Recognition of a clostridial esterase domain protein by a minibinder

The target is an SGNH hydrolase-type esterase domain-containing protein from Clostridia.

Target sequence: MKKVTLLGDSIRQIGYGKSVEEALKKEGIEVFQPEENCRFARYTFRMLFDYKDQIAGSDVIHWNNGLWDVSDLFGDGQFTPTAEYVETMCRIADVLLKITPKVIFATTTPVKDGYPYQSSEDIARLNAAVVPKLRAKGIVINDLYATVYPIKEQILREDDMIHLNDEGIKICSEQVLEAIRKMI

Starting binder: SETASQLMERLKRLASGPSSAASRAEQREIRRELRRRFQEALLRDAAGEPPSSPDAAEDLRLAKRLTEPPF

The two are predicted to dock like this:
Amino acid sequence: MKKVTLLGDSIRQIGYGKSVEEALKKEGIEVFQPEENCRFARYTFRMLFDYKDQIAGSDVIHWNNGLWDVSDLFGDGQFTPTAEYVETMCRIADVLLKITPKVIFATTTPVKDGYPYQSSEDIARLNAAVVPKLRAKGIVINDLYATVYPIKEQILREDDMIHLNDEGIKICSEQVLEAIRKMI
Amino acid sequence: SETASQLMERLKRLASGPSSAASRAEQREIRRELRRRFQEALLRDAAGEPPSSPDAAEDLRLAKRLTEPPF
């Protein structure tokens, strides 16, 4: 039986994760994803140890981090400086690649115009900093940012300006499933 | 003086319009002011100070909604 692990923040947890898991299970694929939010990159790095038994034996791992790291909640700069984020993401990548060569990184999705704690431009710069490093390690990129950006005002929730609404969940779930199926 | 909601609406208009160095600078300034207002609202709330006006109450509501993770 093939096994897929999904890691990620709330974009996975309350977004595409449930639909993706349901579809893969109907295809006879085992799925692990944490109940909890993976939050920011350093939090995810610790989770790789804490959930090592549940992640072990994965054939494909799909993963995202970025929204928590890029946020400037206090006006004193990003929660995680970009260089530290890239370093941590590379360490995560190295651990995941020891489990399976089939690792997919989903780019950090944009926010609605008017969101105060980061811009879609900030997110694009964060993705641009990390994606080349991950590609160089053989990680496949699932560019959810590119998919969401042109329609972000329609498919991100009005109330929080960050999370996928039902239409966004459908679109992103289909793209995540496609990326995973190519690698199984 | 603009409310936080009015600043967010102006930020949305700038972000959806033509990009320029001037537009991006204004957007950064608006975001900085919103963060300042929301942080002040959260600090006053933590100190037990009730909002002094309906606008201050709305600022606090937005600050809580937009800064707390959904879980």
């Amino acid at each position: 039986m093939k096994k897929v692990t999904l890691l990620g923040d709330s974009i996975r947890q309350i977004g595409y994760g449930k639909s993706v898991e349901e579809a893969l299970k109907k295809e006879g694929i085992e799925v692990f994803q944490p109940e909890e939010n993976c939050r920011f990159a350093r939090y995810t790095f610790r989770m790789l140890f804490d959930y090592k038994d549940q992640i072990a034996g994965s054939d494909v791992i799909h993963w995202n981090n970025g929204l928590w790291d890029v946020s400037d909640l206090f006006g004193d700069g990003q929660f995680t400086p970009t260089a530290e984020y890239v370093e941590t993401m590379c360490r995560i990548a190295d651990v995941l690649l020891k489990i399976t060569p089939k690792v997919i990184f989903a780019t950090t999705t944009p926010v609605k115009d008017g969101y105060p704690y980061q811009s879609s431009e900030d997110i694009a710069r964060l993705n641009a900093a990390v994606v080349p490093k991950l590609r160089a390690k053989g990680i496949v990129i699932n560019d959810l940012y590119a998919t969401v950006y042109p329609i972000k005002e329609q498919i991100l929730r009005e109330d929080d300006m960050i999370h996928l609404n039902d239409e966004g969940i459908k679109i992103c779930s289909e793209q995540v499933l496609e990326a995973i199926r190519k690698m199984i | 003086s603009e409310t936080a909601s009015q600043l967010m609406e102006r930020l949305k208009r700038l972000a959806s319009g033509p990009s320029s160095a001037a537009s991006r600078a204004e957007q950064r300034e608006i975001r900085r002011e919103l963060r300042r207002r929301f942080q002040e609202a959260l600090l006053r709330d933590a100190a037990g100070e009730p909002p002094s006006s309906p606008d201050a109450a709305e600022d606090l509501r937005l600050a809580k909604r937009l800064t707390e993770p959904p879980f």

All structures and effects on binding are computed estimates, untested by experiment.

After p.Ala15Val, the binder is predicted to gain affinity over the starting design. Both residues, in the binder's first helix, touch target Asp113, but the branched valine probably covers more of that loop surface. The variant becomes the current lead.

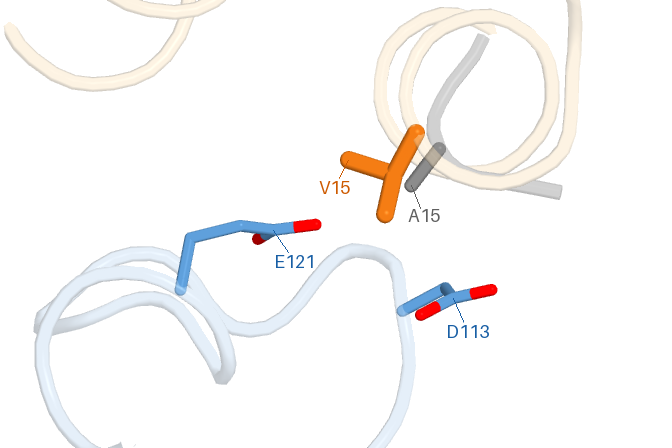
The p.Ala15Val edit near target Asp113 and Glu121, with the old side chain gray, the new one orange and target residues blue. Dashes in these pictures mark polar contacts in a single prediction; the description keeps to bonds found in a majority of the models.

The next trial combines p.Val15Gln and p.Arg35Asp, and the computed result is a large loss, with no reliable bound structure. Arg35, in the binder's second helix, had formed a salt bridge with target Asp72 and hydrogen bonds to the Asp72 and Pro116 backbones. Aspartate would set like charges together, a plausible cause, although the glutamine may contribute.

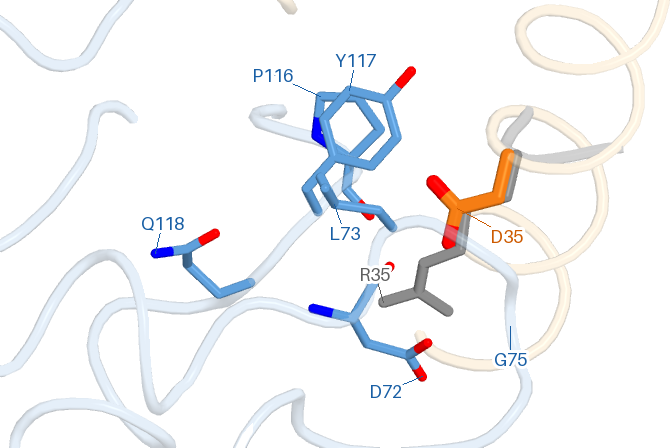
The p.Arg35Asp edit, overlaid on the earlier pose, near target Asp72, Pro116 and Tyr117.

According to the prediction, p.Lys12Arg with p.Leu43Phe makes the binder better at holding the target. Arginine keeps a positive charge against target Asp113, while phenylalanine grazes target Phe74 from a second-helix position that had no steady contact. Binder Arg31 loses touch with target Ser119. Either edit could supply the gain, and both enter the current lead.

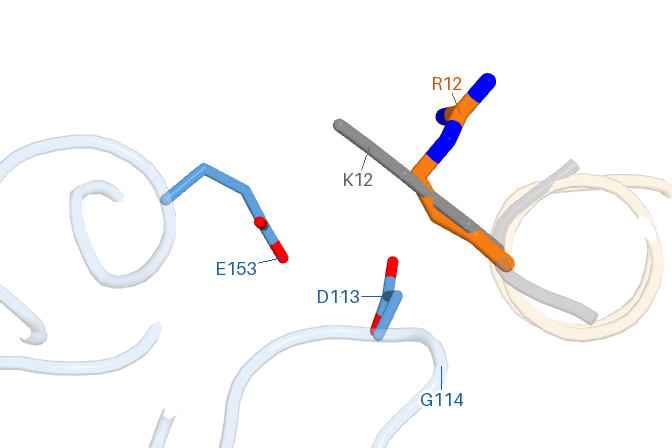
The p.Lys12Arg edit near target Asp113 and Gly114.

The binder is next altered by p.Arg31Val and p.Phe71Trp. Its modeled grip is greatly loosened, and its placement becomes uncertain. Valine cannot reproduce the hydrogen bond from Arg31, in the second helix, to the target's Tyr115 backbone. Tryptophan may be too large for the terminal Phe71 site, among target Leu67, Trp68, Ser71 and Ile162.

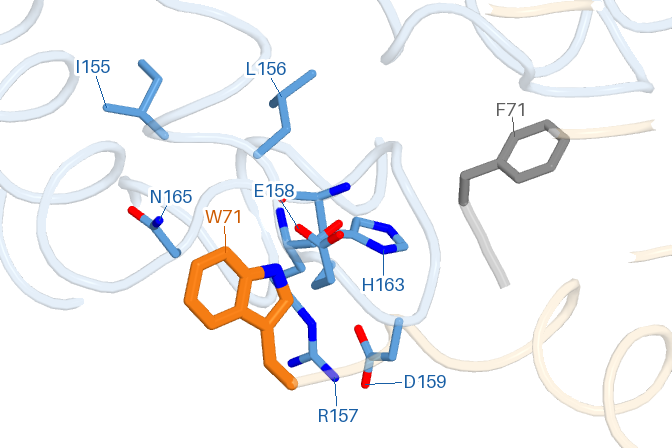
The p.Phe71Trp edit, overlaid on the earlier pose, near target Arg157, Asp159 and His163.

The sequence containing p.Arg65Tyr is expected to bind more loosely than the current lead. Arg65, in the binder's third helix, rests against target Asp159, whereas tyrosine only brushes Asp159 and Asp160. This acidic loop probably prefers a positive neighbor to a neutral ring.

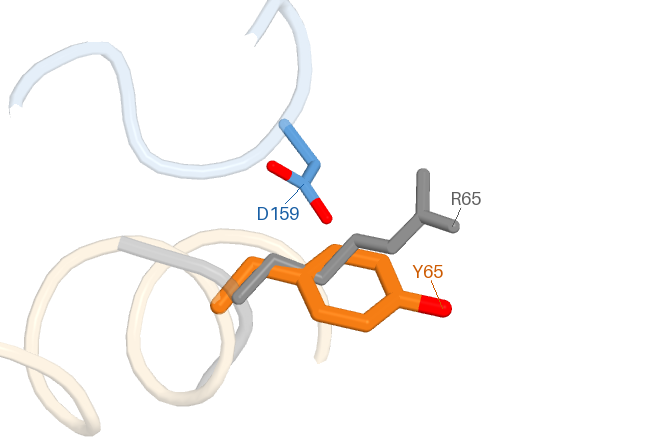
The p.Arg65Tyr edit beside target Asp159.

By the model's reckoning, the variant with p.Thr67Phe and p.Pro70Leu is a much weaker binder. Phe67, in the third helix, keeps target Tyr117 and adds Leu73. In the tail, Leu70 lies against target Ile162 and bonds through its backbone to Trp68, which proline had rested on. However, binder Phe71 loses its hydrogen bonds to target Ser10. Added bulk or the loss of proline's rigidity may unseat the tail.

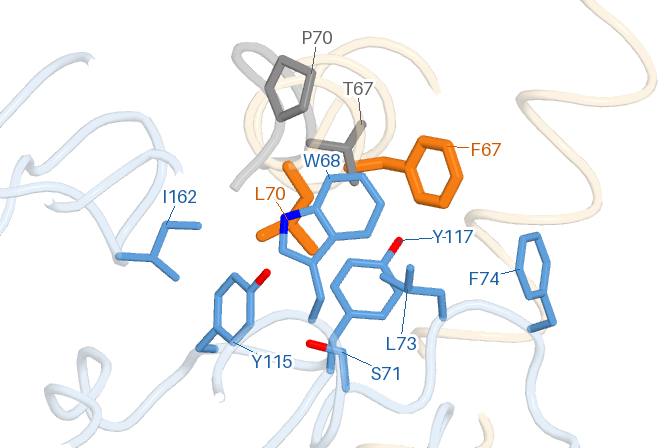
The p.Thr67Phe and p.Pro70Leu edits near target Trp68, Leu73, Tyr117 and Ile162.

With p.Arg31Trp and p.Leu34Met, predicted affinity falls sharply, and no dependable complex emerges. Both original second-helix residues lie against target Pro116. This second replacement of Arg31 again suggests that its hydrogen bond to the Tyr115 backbone matters, though neither trial changes it alone.

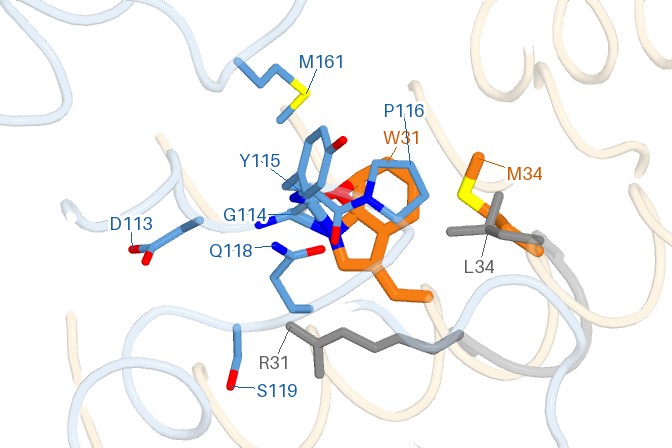
The p.Arg31Trp and p.Leu34Met edits near target Tyr115, Pro116 and Ser119.

For p.Leu11Ala with p.Phe71Leu, the computed result is a loss relative to the current lead. Alanine, in the first helix, scarcely reaches target Gly114, which leucine had covered. Leu71 gives up target Ser71 but keeps the other nonpolar contacts and backbone bonds, adding one to Asn37. Either smaller side chain could leave space unfilled.

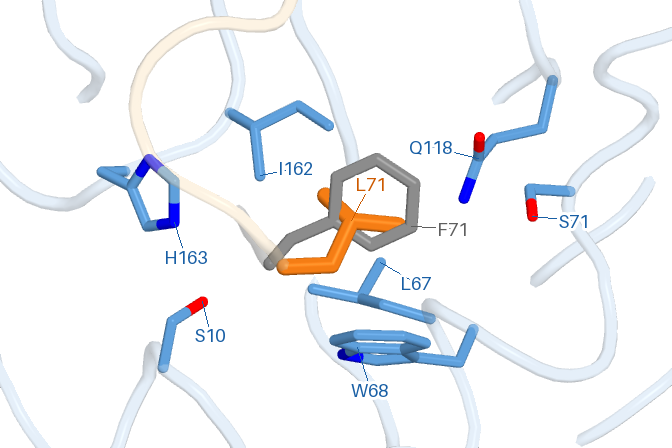
The p.Phe71Leu edit among target Ser10, Leu67, Trp68 and Ile162.

The prediction is that p.Met8Asn makes the binder far worse at holding the target. This first-helix position trades contact with target Met161 for a hydrogen bond to the Gly114 backbone, and binder Leu66 loses touch with target Tyr115. New polar links, including a salt bridge from binder Arg12 to target Glu158, apparently cannot repay the lost hydrophobic packing.

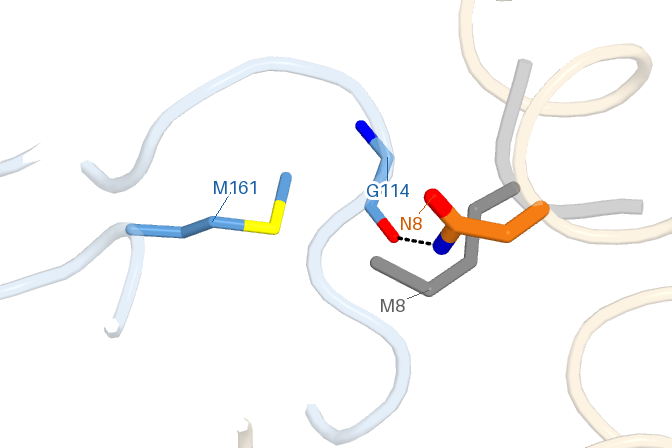
The p.Met8Asn edit near target Gly114 and Met161.

The binder then receives p.Arg35Lys and p.Pro69His, and its predicted grip tightens. Lysine gives up arginine's hydrogen bonds to the target backbone, but forms a salt bridge with Asp72, keeps Tyr117 and reaches Gly75. In the tail, proline's contacts with target Ile14 and His163 give way to glancing ones with Arg157, Asp160 and His163, while the binder's Pro70 backbone gains bonds to target Ser10 and His163. Charge pairing or a better-seated tail could explain the gain. Both edits join the current lead.

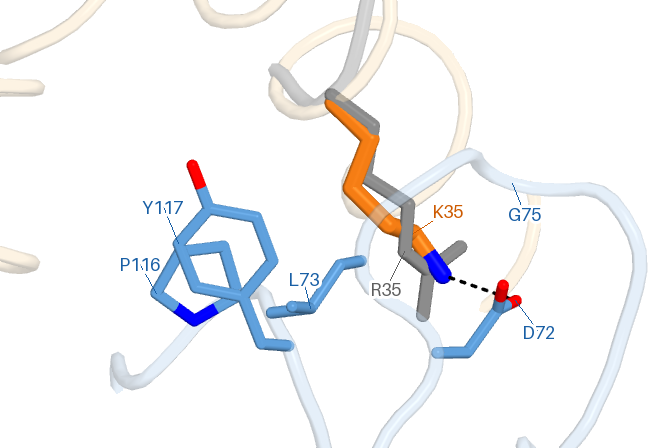
The p.Arg35Lys edit near target Asp72, Gly75 and Tyr117.

The sequence containing p.Arg24Lys and p.Phe71Leu is expected to bind about as tightly as the current lead, which stays unchanged. Lys24, in the second helix, preserves the salt bridge to target Glu121 without arginine's closeness to the like-charged Arg125. Leu71 makes fewer contacts than phenylalanine but retains target Leu67, Trp68 and Ile162. This tolerance points to p.Leu11Ala as the cause of the earlier loss, unless lysine masks a cost here.

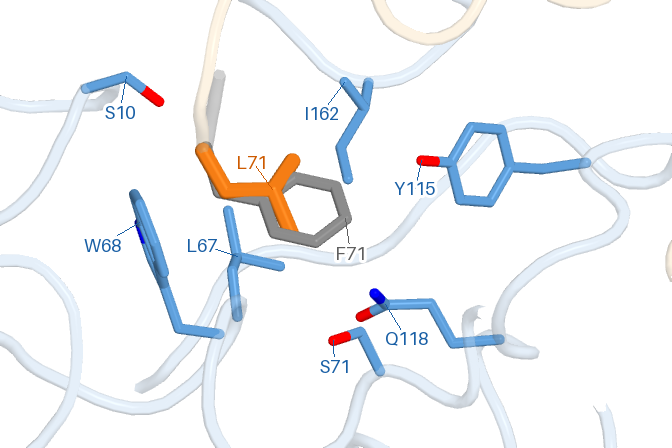
The p.Phe71Leu edit among target Leu67, Trp68, Tyr115 and Ile162.

The model rates the p.Leu66Phe variant a weaker binder than the current lead. Both third-helix residues touch target Tyr115, Pro116, Asp160 and Met161. Yet binder Thr67 loses target Tyr117, and the Pro70 backbone exchanges its bonds to target Ser10 and His163 for one to Asn37. The larger ring seems to displace the segment that follows it.

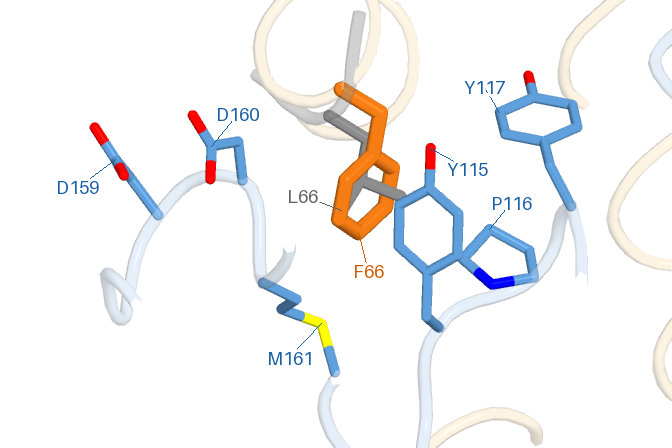
The p.Leu66Phe edit among target Tyr115, Pro116, Asp160 and Met161.

After p.Arg24Val and p.Gln39Trp, the binder is predicted to lose affinity. Valine forfeits the salt bridge to target Glu121. Tryptophan, also in the second helix, meets target Phe74 as glutamine did, but binder Phe43 loses that contact, perhaps through crowding. Binder Pro70 also loses its backbone bonds. The two edits' shares cannot be separated.

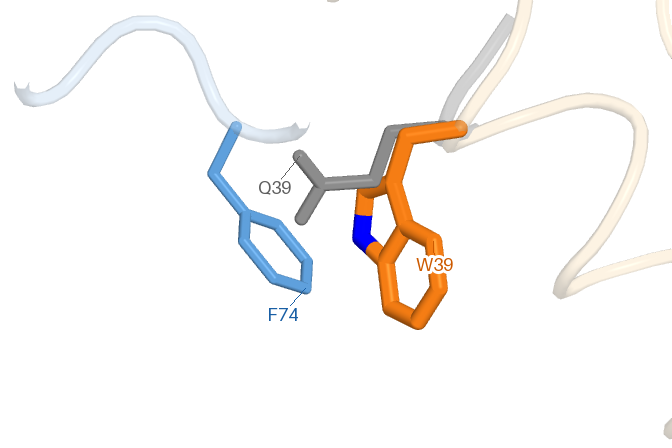
The p.Gln39Trp edit beside target Phe74.

For p.Met8Tyr, the computed outcome is a large loss, with no trustworthy binding geometry. Taken with the asparagine result, this suggests that the space beside target Met161 suits a flexible nonpolar chain better than a short amide or a bulky ring.

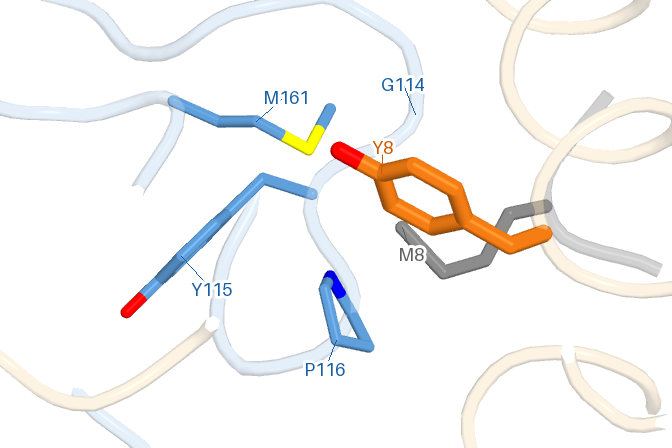
The p.Met8Tyr edit, overlaid on the earlier pose, near target Gly114 and Met161.

According to the prediction, p.Leu11Pro with p.Leu66Arg leaves the binder far worse at holding the target, and no convincing complex forms. Proline probably distorts the first helix where it meets target Gly114. Arginine puts a long, charged chain into leucine's largely nonpolar site by target Tyr115, Pro116 and Met161. Either could be responsible.

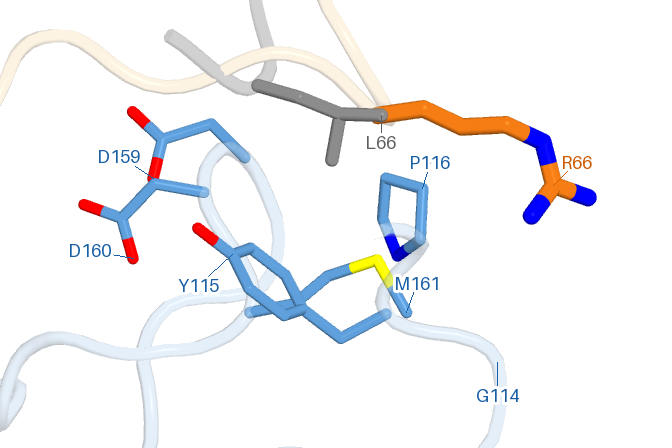
The p.Leu66Arg edit, overlaid on the earlier pose, near target Tyr115, Pro116 and Met161.

The best design carries p.Lys12Arg, p.Ala15Val, p.Arg35Lys, p.Leu43Phe and p.Pro69His. It is predicted to bind far better than the starting design, with a confidently modeled interface.

Final binder: SETASQLMERLRRLVSGPSSAASRAEQREIRRELKRRFQEALFRDAAGEPPSSPDAAEDLRLAKRLTEHPF

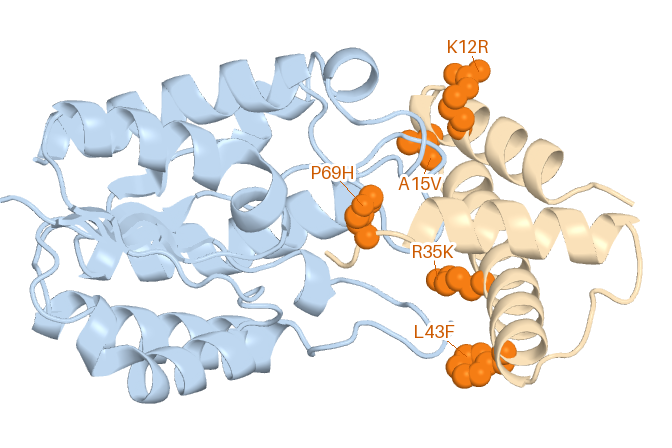
The final complex, with the target pale blue, the binder pale orange and side chains that differ from the start as orange spheres.

The predictions favor closely fitted nonpolar side chains against the target's loops: binder Met8 at Met161, Leu11 at Gly114, Val15 at Asp113, and Leu34, Phe38 and Leu66 around Pro116. They favor positive residues facing the target's acids, with binder positions 12, 24, 35 and 65 meeting Asp113, Glu121, Asp72 and Asp159 respectively, and they support keeping Arg31 for the target's Tyr115 backbone. In the binder's tail, the favored arrangement has Pro70 and residue 71 bonded through their backbones to target Ser10, with phenylalanine or possibly leucine at 71 against target Leu67, Trp68 and Ile162.

The clearest things to avoid, by prediction, are a short polar residue or a ring at binder position 8, extra bulk at 66 and tyrosine at 65. Paired edits also caution against an acid at 35, replacing Arg31 or Pro70, shrinking Leu11 or making it proline, and tryptophan at 71.